# Fitting a helical minibinder to ribosomal protein bL17

How does a small protein cover a greasy patch surrounded by charges? That is the problem posed by large ribosomal subunit protein bL17 from a candidate division Zixibacteria bacterium, whose strands display leucines and valines beside arginines, lysines and glutamate.

Target sequence: MGHQDKVKKLGRTKPHREAMLANMAMSLFQHRLIKTTDARAKALRPVVDRLISTAKKNTLASKRQVAKTIHVKEVFKKFYAEIVPQFADRDSGFTRVVKLGVRRGDGAPVSVIELLTEKPEENKDAKGKKDKKAKKIAAK

Starting binder, 67 residues: GESLRERILRRWRRLMAIAKRVFRDKREYEKRYRNLYEMLKRVKTEDSLEQFEEILDFFEEVLEENQ

Co-folded model of the target and the binder:
Amino acid sequence: MGHQDKVKKLGRTKPHREAMLANMAMSLFQHRLIKTTDARAKALRPVVDRLISTAKKNTLASKRQVAKTIHVKEVFKKFYAEIVPQFADRDSGFTRVVKLGVRRGDGAPVSVIELLTEKPEENKDAKGKKDKKAKKIAAK
Amino acid sequence: GESLRERILRRWRRLMAIAKRVFRDKREYEKRYRNLYEMLKRVKTEDSLEQFEEILDFFEEVLEENQ
Repeated sequence: MGHQDKVKKLGRTKPHREAMLANMAMSLFQHRLIKTTDARAKALRPVVDRLISTAKKNTLASKRQVAKTIHVKEVFKKFYAEIVPQFADRDSGFTRVVKLGVRRGDGAPVSVIELLTEKPEENKDAKGKKDKKAKKIAAK
Repeated sequence: GESLRERILRRWRRLMAIAKRVFRDKREYEKRYRNLYEMLKRVKTEDSLEQFEEILDFFEEVLEENQ
């Protein structure tokens, strides 16, 4: 019996990794944020960046290229109708990765990857808050 | 009644109070919490709020392990 530490590091094979990243990208476009390992989030970023950049070309060739990754019709429609237009003004900054901590058990670092689509209205939480009350010392 | 967003916001404030005590490096605390708060501000659908709730579940586990 040889050593137990043979190279059986069961990473995903290349086709399985590509399928995983495609599924993650589709989930991100559906839900706008997903929790995953930090390594997977970092691997997903260039995939998402390329998908958005390719889709902005909006040609038949670009749609065929996108369809290789986004192969679910409903996600494909949402991507082009709702997601891509949000990035018309930008060439970068499509995602953000936020570290959450370390997963119990295997200690894998966990992160959230978020799709930076709509910008929220500033000061929407000021409903009960007055930010400026000018005190007039003299009236007209 | 209390909406899903209101429940998540209340939970968020509770977790922030704990995290402030657990994370002694204010820069790390501010970075993590600011980014999560900005996410919550952008979250608009019930599906997205449920995803955010799962994120909070994980974050609470991290805080518990560091207390």

Every structure here is model-generated, and every effect on binding is predicted from those structures rather than measured. Each design is compared with the parent sequence, the best so far. Swaps are always in the binder, and numbered three-letter names belong to the target unless marked otherwise.

## The faces of helices 2 and 3

Q: Rate tyrosine 37 to asparagine, isoleucine 55 to leucine and phenylalanine 58 to valine: helps, hurts, or neutral? The tyrosine has no steady partner, the isoleucine meets Leu33, Leu100 and Val112, and the phenylalanine lies against Lys35, Leu100, Gly101, Arg103 and Val110.

A: The set hurts predicted binding, leaving no reliable pose. Reshaped hydrophobic packing may be responsible, though no swap is isolated.

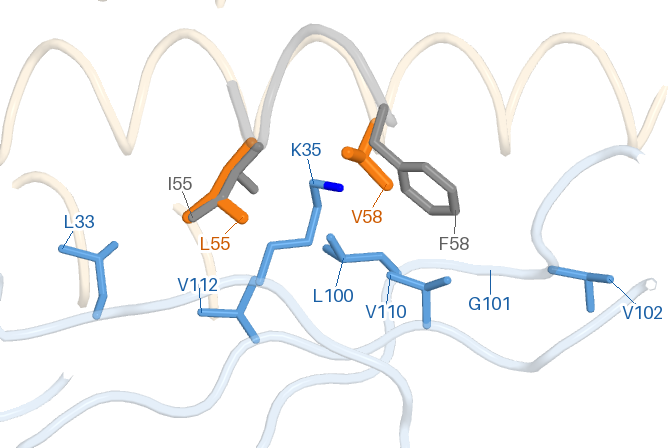
Phenylalanine 58 to valine and isoleucine 55 to leucine near Leu33 and Leu100, with old side chains gray, new ones orange and target residues blue. Here and below, any dashes link polar atoms that lie close in one sampled model; a bond that most other predictions lack is treated as absent in the text.

Q: Is the arginine 42 to tyrosine variant a stronger binder? This helix 2 arginine forms a salt bridge with Glu114, close to the like-charged Arg96.

A: No, it is predicted to be weaker, and its placement is uncertain. Losing the salt bridge probably outweighs any relief from repulsion.

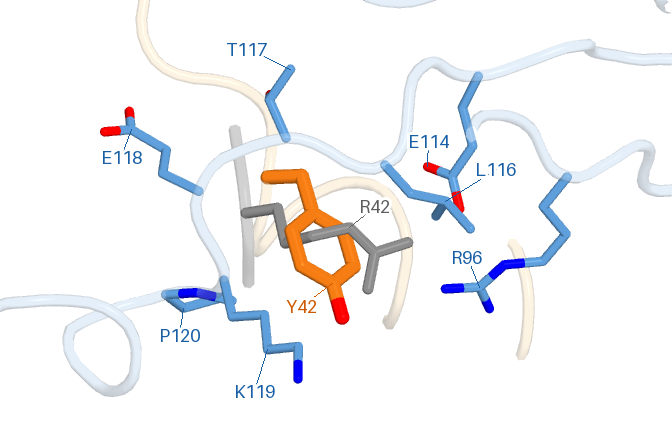
Arginine 42 to tyrosine, beside Arg96 and Glu114.

Q: What does arginine 42 to glutamine, at that same Glu114 contact, do to binding?

A: It weakens modelled binding, with no convincing pose. Polarity alone apparently cannot replace the charge.

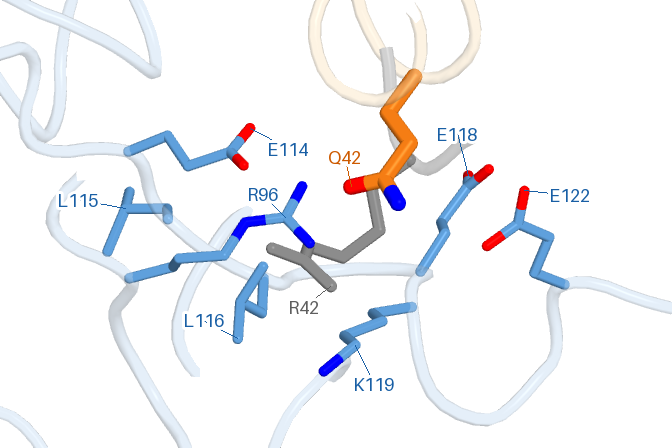
Arginine 42 to glutamine, near Arg96, Glu114 and Leu116.

Q: Is serine 48 to glycine harmful or helpful to the complex? This helix 3 serine hydrogen-bonds to the backbone of His31.

A: Neither; the prediction is roughly neutral, and the parent sequence stays. Glycine only grazes His31 and Leu33, suggesting that the hydrogen bond contributes little.

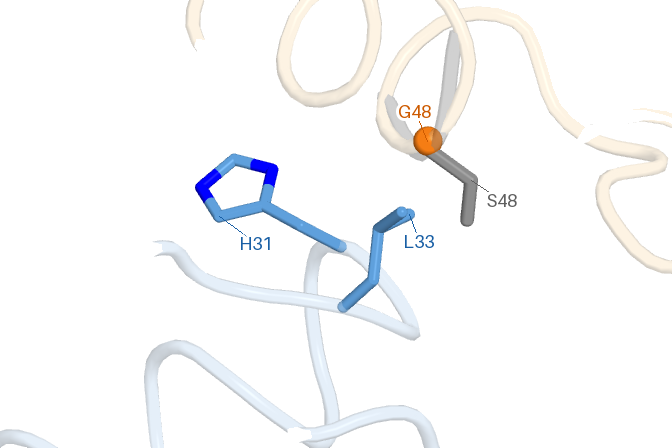
Serine 48 to glycine, beside His31 and Leu33.

Q: How would you rate isoleucine 55 to lysine with glutamate 65 to aspartate? The isoleucine covers Leu33, Leu100 and Val112, while the glutamate, further along helix 3, pairs with Arg104.

A: The pair hurts computed binding, and no clear pose emerges. Burying a charge is probably costly, and the shorter aspartate may struggle to reach Arg104.

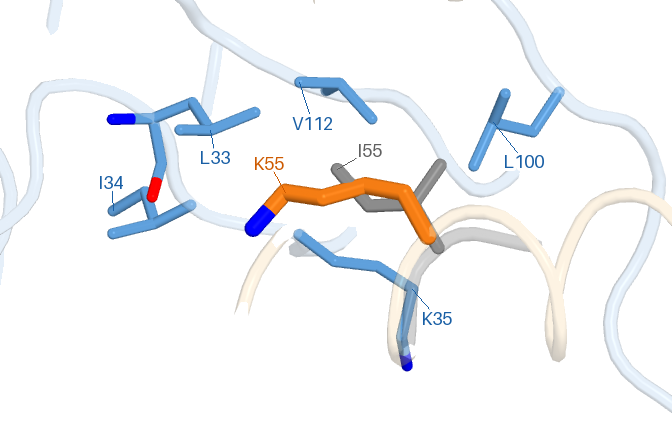
Isoleucine 55 to lysine, overlaid on the parent pose near Leu33, Leu100 and Val112.

Q: Do leucine 36 to valine and phenylalanine 58 to leucine make a stronger binder? Both old residues touch Leu100, from helices 2 and 3 respectively.

A: No, the prediction is a weaker binder without a dependable pose. The smaller side chains may cover Leu100 less well.

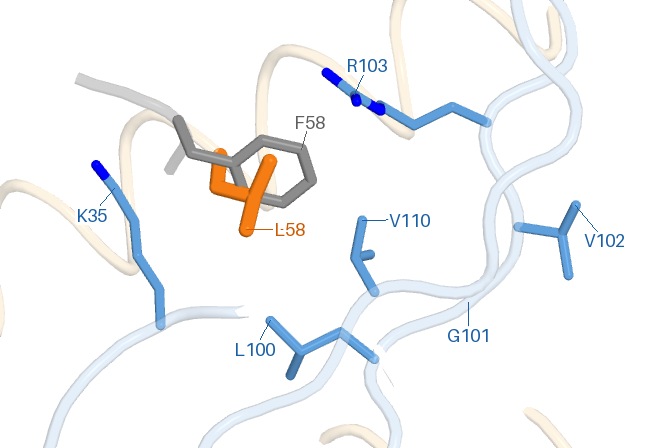
Phenylalanine 58 to leucine, among Lys35, Leu100 and Val110.

Q: What does isoleucine 55 to tyrosine do to binding, where helix 3 meets Leu33, Leu100 and Val112?

A: It weakens predicted binding and leaves the docking uncertain. A bulky ring with a hydroxyl probably fits this aliphatic patch poorly.

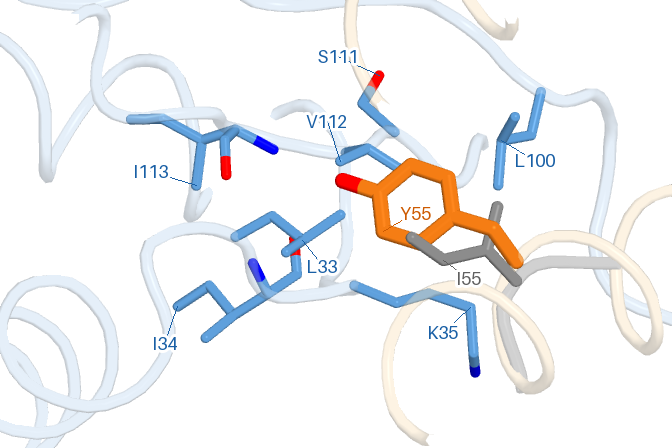
Isoleucine 55 to tyrosine, overlaid on the parent pose near Leu33 and Val112.

Q: Is methionine 39 to tyrosine with phenylalanine 58 to isoleucine harmful or helpful? The helix 2 methionine rests on Val98, Val112 and Glu114, and the phenylalanine covers the surface around Leu100.

A: Harmful, as modelled, with no trustworthy pose. Crowding at position 39 or lost coverage at 58 could explain it.

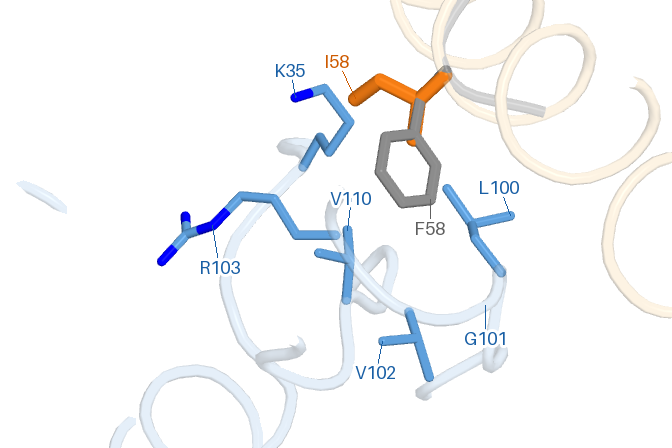
Phenylalanine 58 to isoleucine, overlaid on the parent pose near Leu100 and Arg103.

## The connecting loop and its flanking helices

Q: Rate serine 48 to glutamate, at the His31 backbone contact: helps, hurts, or neutral?

A: It helps greatly in the prediction, and this becomes the parent sequence. Glutamate lies against Arg32 and forms a salt bridge with it, the likely source of the gain. Binder Arg42 also picks up Leu116 and a backbone hydrogen bond to Arg32, despite their like charges, while binder Ile55 loses Leu33.

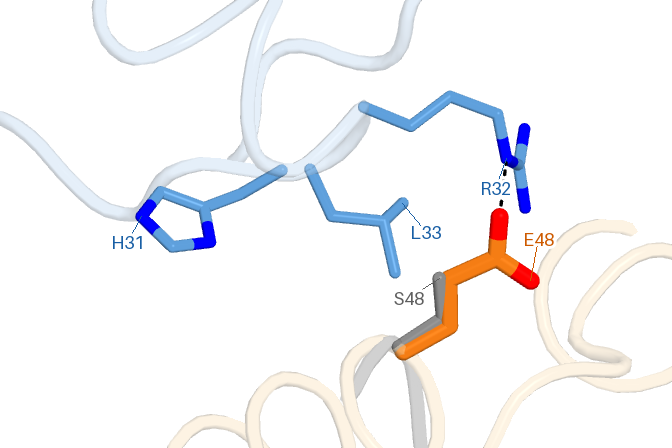
Serine 48 to glutamate, beside His31, Arg32 and Leu33.

Q: Do arginine 42 to glycine, valine 43 to methionine and glutamate 54 to aspartate make a stronger binder? The arginine engages Arg32, Glu114 and Leu116, the loop valine brushes Arg32 and Leu33, and the glutamate skims Lys35.

A: No, predicted binding is far weaker, with no settled pose. Removing the arginine side chain is a plausible cause, though the other swaps may contribute.

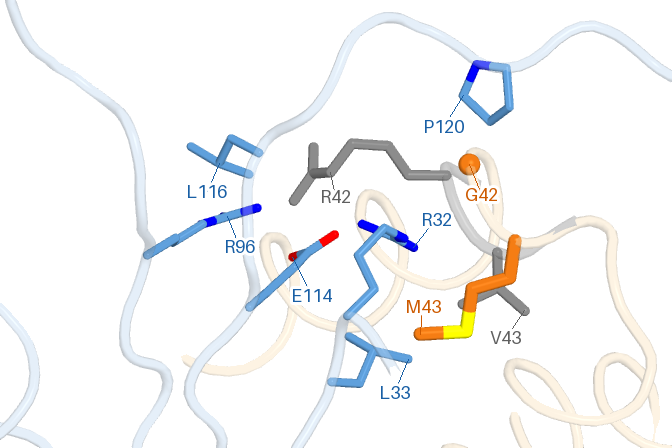
Arginine 42 to glycine and valine 43 to methionine, overlaid on the parent pose near Arg32 and Glu114.

Q: What do glutamate 38 to tryptophan, lysine 44 to aspartate and threonine 45 to leucine do to binding? The helix 2 glutamate just reaches Arg96, and neither loop residue has a steady partner in this parent.

A: They sharply weaken computed binding, and the binder cannot be placed reliably. The old contacts do not explain why.

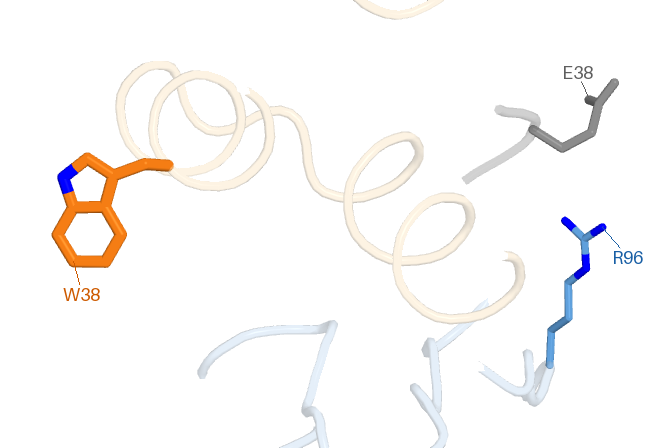
Glutamate 38 to tryptophan, overlaid on the parent pose beside Arg96.

Q: Are glutamate 54 to lysine, isoleucine 55 to valine and phenylalanine 58 to lysine harmful or helpful? Along helix 3, the glutamate skims Lys35, the isoleucine meets Leu100 and Val112, and the phenylalanine covers Lys35, Leu100, Arg103 and Val110.

A: Very harmful, by prediction. Valine keeps the isoleucine's partners and position 54 has none. The lysine at 58 loses Leu100 and sits near Arg103, so repulsion may contribute. Binder Phe59 gains Leu100, but the salt bridge to Arg104 disappears.

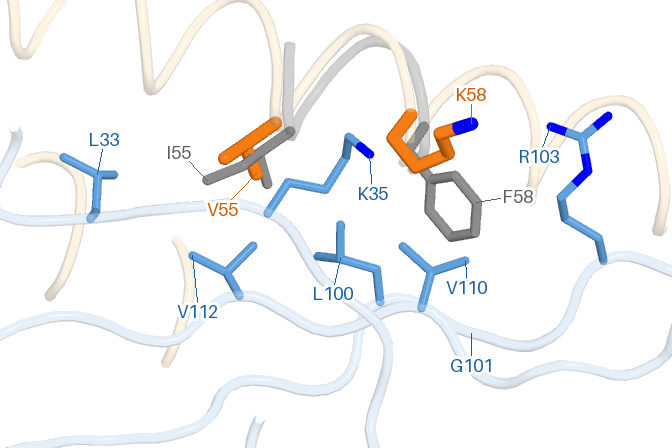
Phenylalanine 58 to lysine and isoleucine 55 to valine, near Leu100, Arg103 and Val112.

Q: How would you rate lysine 44 to leucine alone, at a loop position with no lasting target contact?

A: It hurts predicted binding badly and leaves the pose in doubt. The contacts offer no explanation.

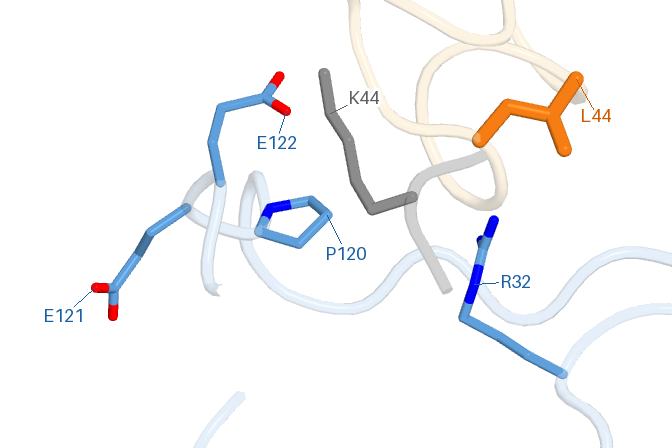
Lysine 44 to leucine, overlaid on the parent pose near Arg32 and Pro120.

## The target's strands and their charged rim

Q: Is the variant with lysine 44 to aspartate and phenylalanine 58 to alanine a stronger binder? The lysine lacks a steady partner, while the ring spans Lys35, Leu100, Arg103 and Val110.

A: Yes, it is predicted to be stronger, and both swaps carry forward. Aspartate grazes Lys119 and alanine keeps only Lys35. Binder Val62 takes up Leu100 as binder Ile55 releases it, and binder Arg42 hydrogen-bonds to the Thr117 backbone. A more acidic loop may suit the nearby positive charge, but neither swap can take sole credit.

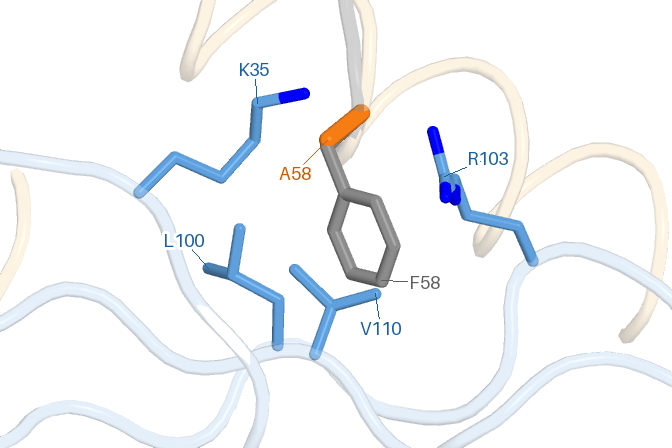
Phenylalanine 58 to alanine, among Lys35, Leu100, Arg103 and Val110.

Q: What do tryptophan 12 to tyrosine, methionine 39 to tyrosine and glutamate 48 to glutamine do to binding? The helix 1 tryptophan makes no regular contact, the methionine meets Val98, Val112 and Glu114, and the glutamate pairs with Arg32.

A: They greatly weaken modelled binding, giving no credible pose. Neutralizing position 48 and crowding position 39 are both plausible causes.

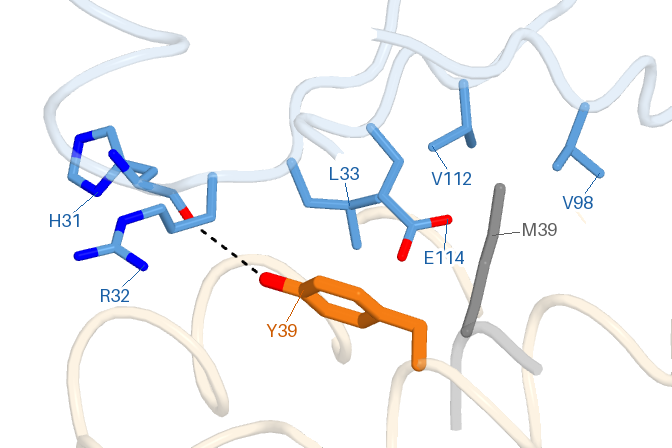
Methionine 39 to tyrosine, near Val98, Val112 and Glu114.

Q: Is arginine 42 to aspartate harmful or helpful? The arginine now contacts Arg32, Glu114, Leu116 and Thr117.

A: Very harmful to the predicted complex. Aspartate retains only the backbone hydrogen bond to Arg32, and binder Glu48 loses its packing there. An acid is probably unwelcome beside Glu114.

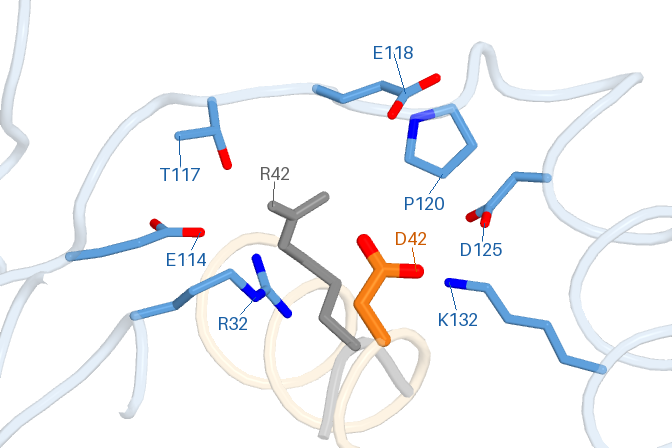
Arginine 42 to aspartate, with Arg32, Glu114 and Thr117.

Q: Rate arginine 42 to tyrosine in this parent sequence, starting from those same contacts: helps, hurts, or neutral?

A: It hurts computed binding. The pose shifts, with the new ring against Lys119 and binder Tyr37 against Ala126. These contacts apparently cannot replace the Glu114 salt bridge.

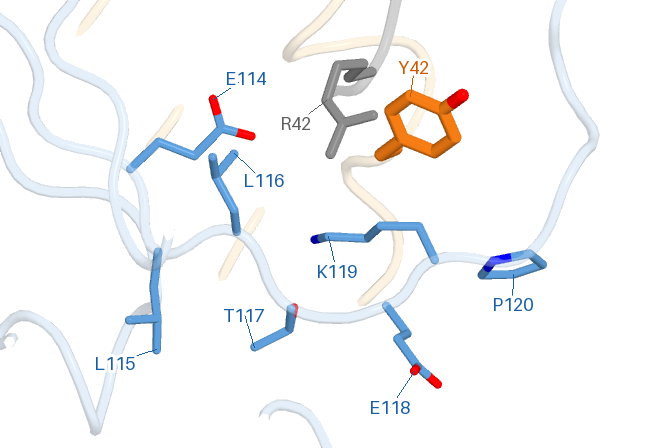
Arginine 42 to tyrosine, near Glu114, Leu116 and Lys119.

Q: Do tyrosine 33 to lysine, alanine 58 to phenylalanine and valine 62 to leucine make a stronger binder? The helix 2 tyrosine has no steady partner, the alanine touches Lys35, and the helix 3 valine meets Leu100 and Gly101.

A: Yes, predicted binding is stronger, and this becomes the parent sequence. Phenylalanine regains Leu100, Arg103 and Val110, the leucine only brushes that region, and the lysine finds no partner. Binder Asn35 gains a hydrogen bond to Arg96, while those to His31 and Arg32 are lost. Restored aromatic packing is a plausible contributor, but it is not tested alone.

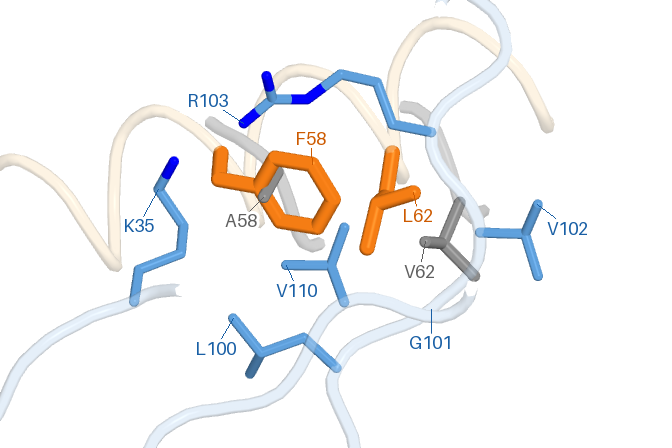
Alanine 58 to phenylalanine and valine 62 to leucine, around Leu100, Gly101 and Arg103.

Q: What do arginine 5 to lysine and valine 43 to alanine do to binding? The helix 1 arginine has no lasting contact, and the loop valine now rests on Leu33.

A: They weaken predicted binding severely. The pose shifts, and both the alanine and binder Met39 lose hold of Leu33. New polar contacts, including a salt bridge from binder Asp44 to Lys119, seem unable to make up for the lost packing.

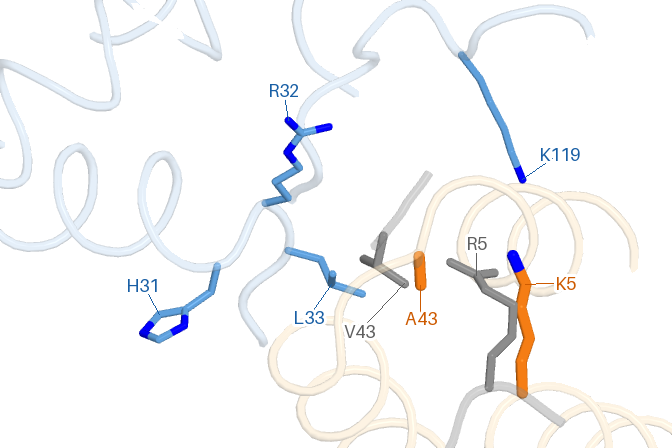
Valine 43 to alanine and arginine 5 to lysine, with His31, Leu33 and Lys119.

## The whole interface

The best design carries tyrosine 33 to lysine, lysine 44 to aspartate, serine 48 to glutamate and valine 62 to leucine. It is predicted to bind far better than the start, with a confidently modelled interface.

Final sequence: GESLRERILRRWRRLMAIAKRVFRDKREYEKRKRNLYEMLKRVDTEDELEQFEEILDFFEELLEENQ

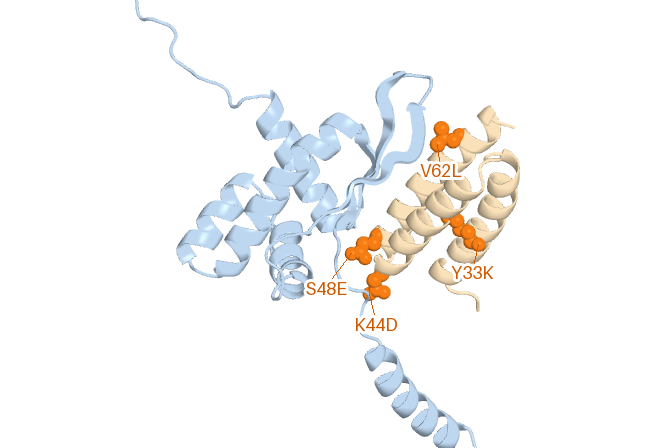
The final complex, with the target pale blue, the binder pale orange and side chains that differ from the start as orange spheres.

The predictions favor a closely fitted hydrophobic center. Binder Met39, Val43 and Ile55 together cover the target's Leu33, Val98, Leu100 and Val112. Binder Phe58 extends that coverage to Val110, although alanine is tolerated there alongside aspartate at 44.

Around the center, they favor matched charges: arginine at binder position 42 for Glu114, and glutamate at 48 for Arg32 and, in the final model, Lys78. These positions have the clearest support from single swaps.

They disfavor replacing that arginine, putting tyrosine at 55 or putting leucine at 44. Less directly, the combined swaps argue against lysine at 55 or 58, tyrosine at 39 and alanine at 43.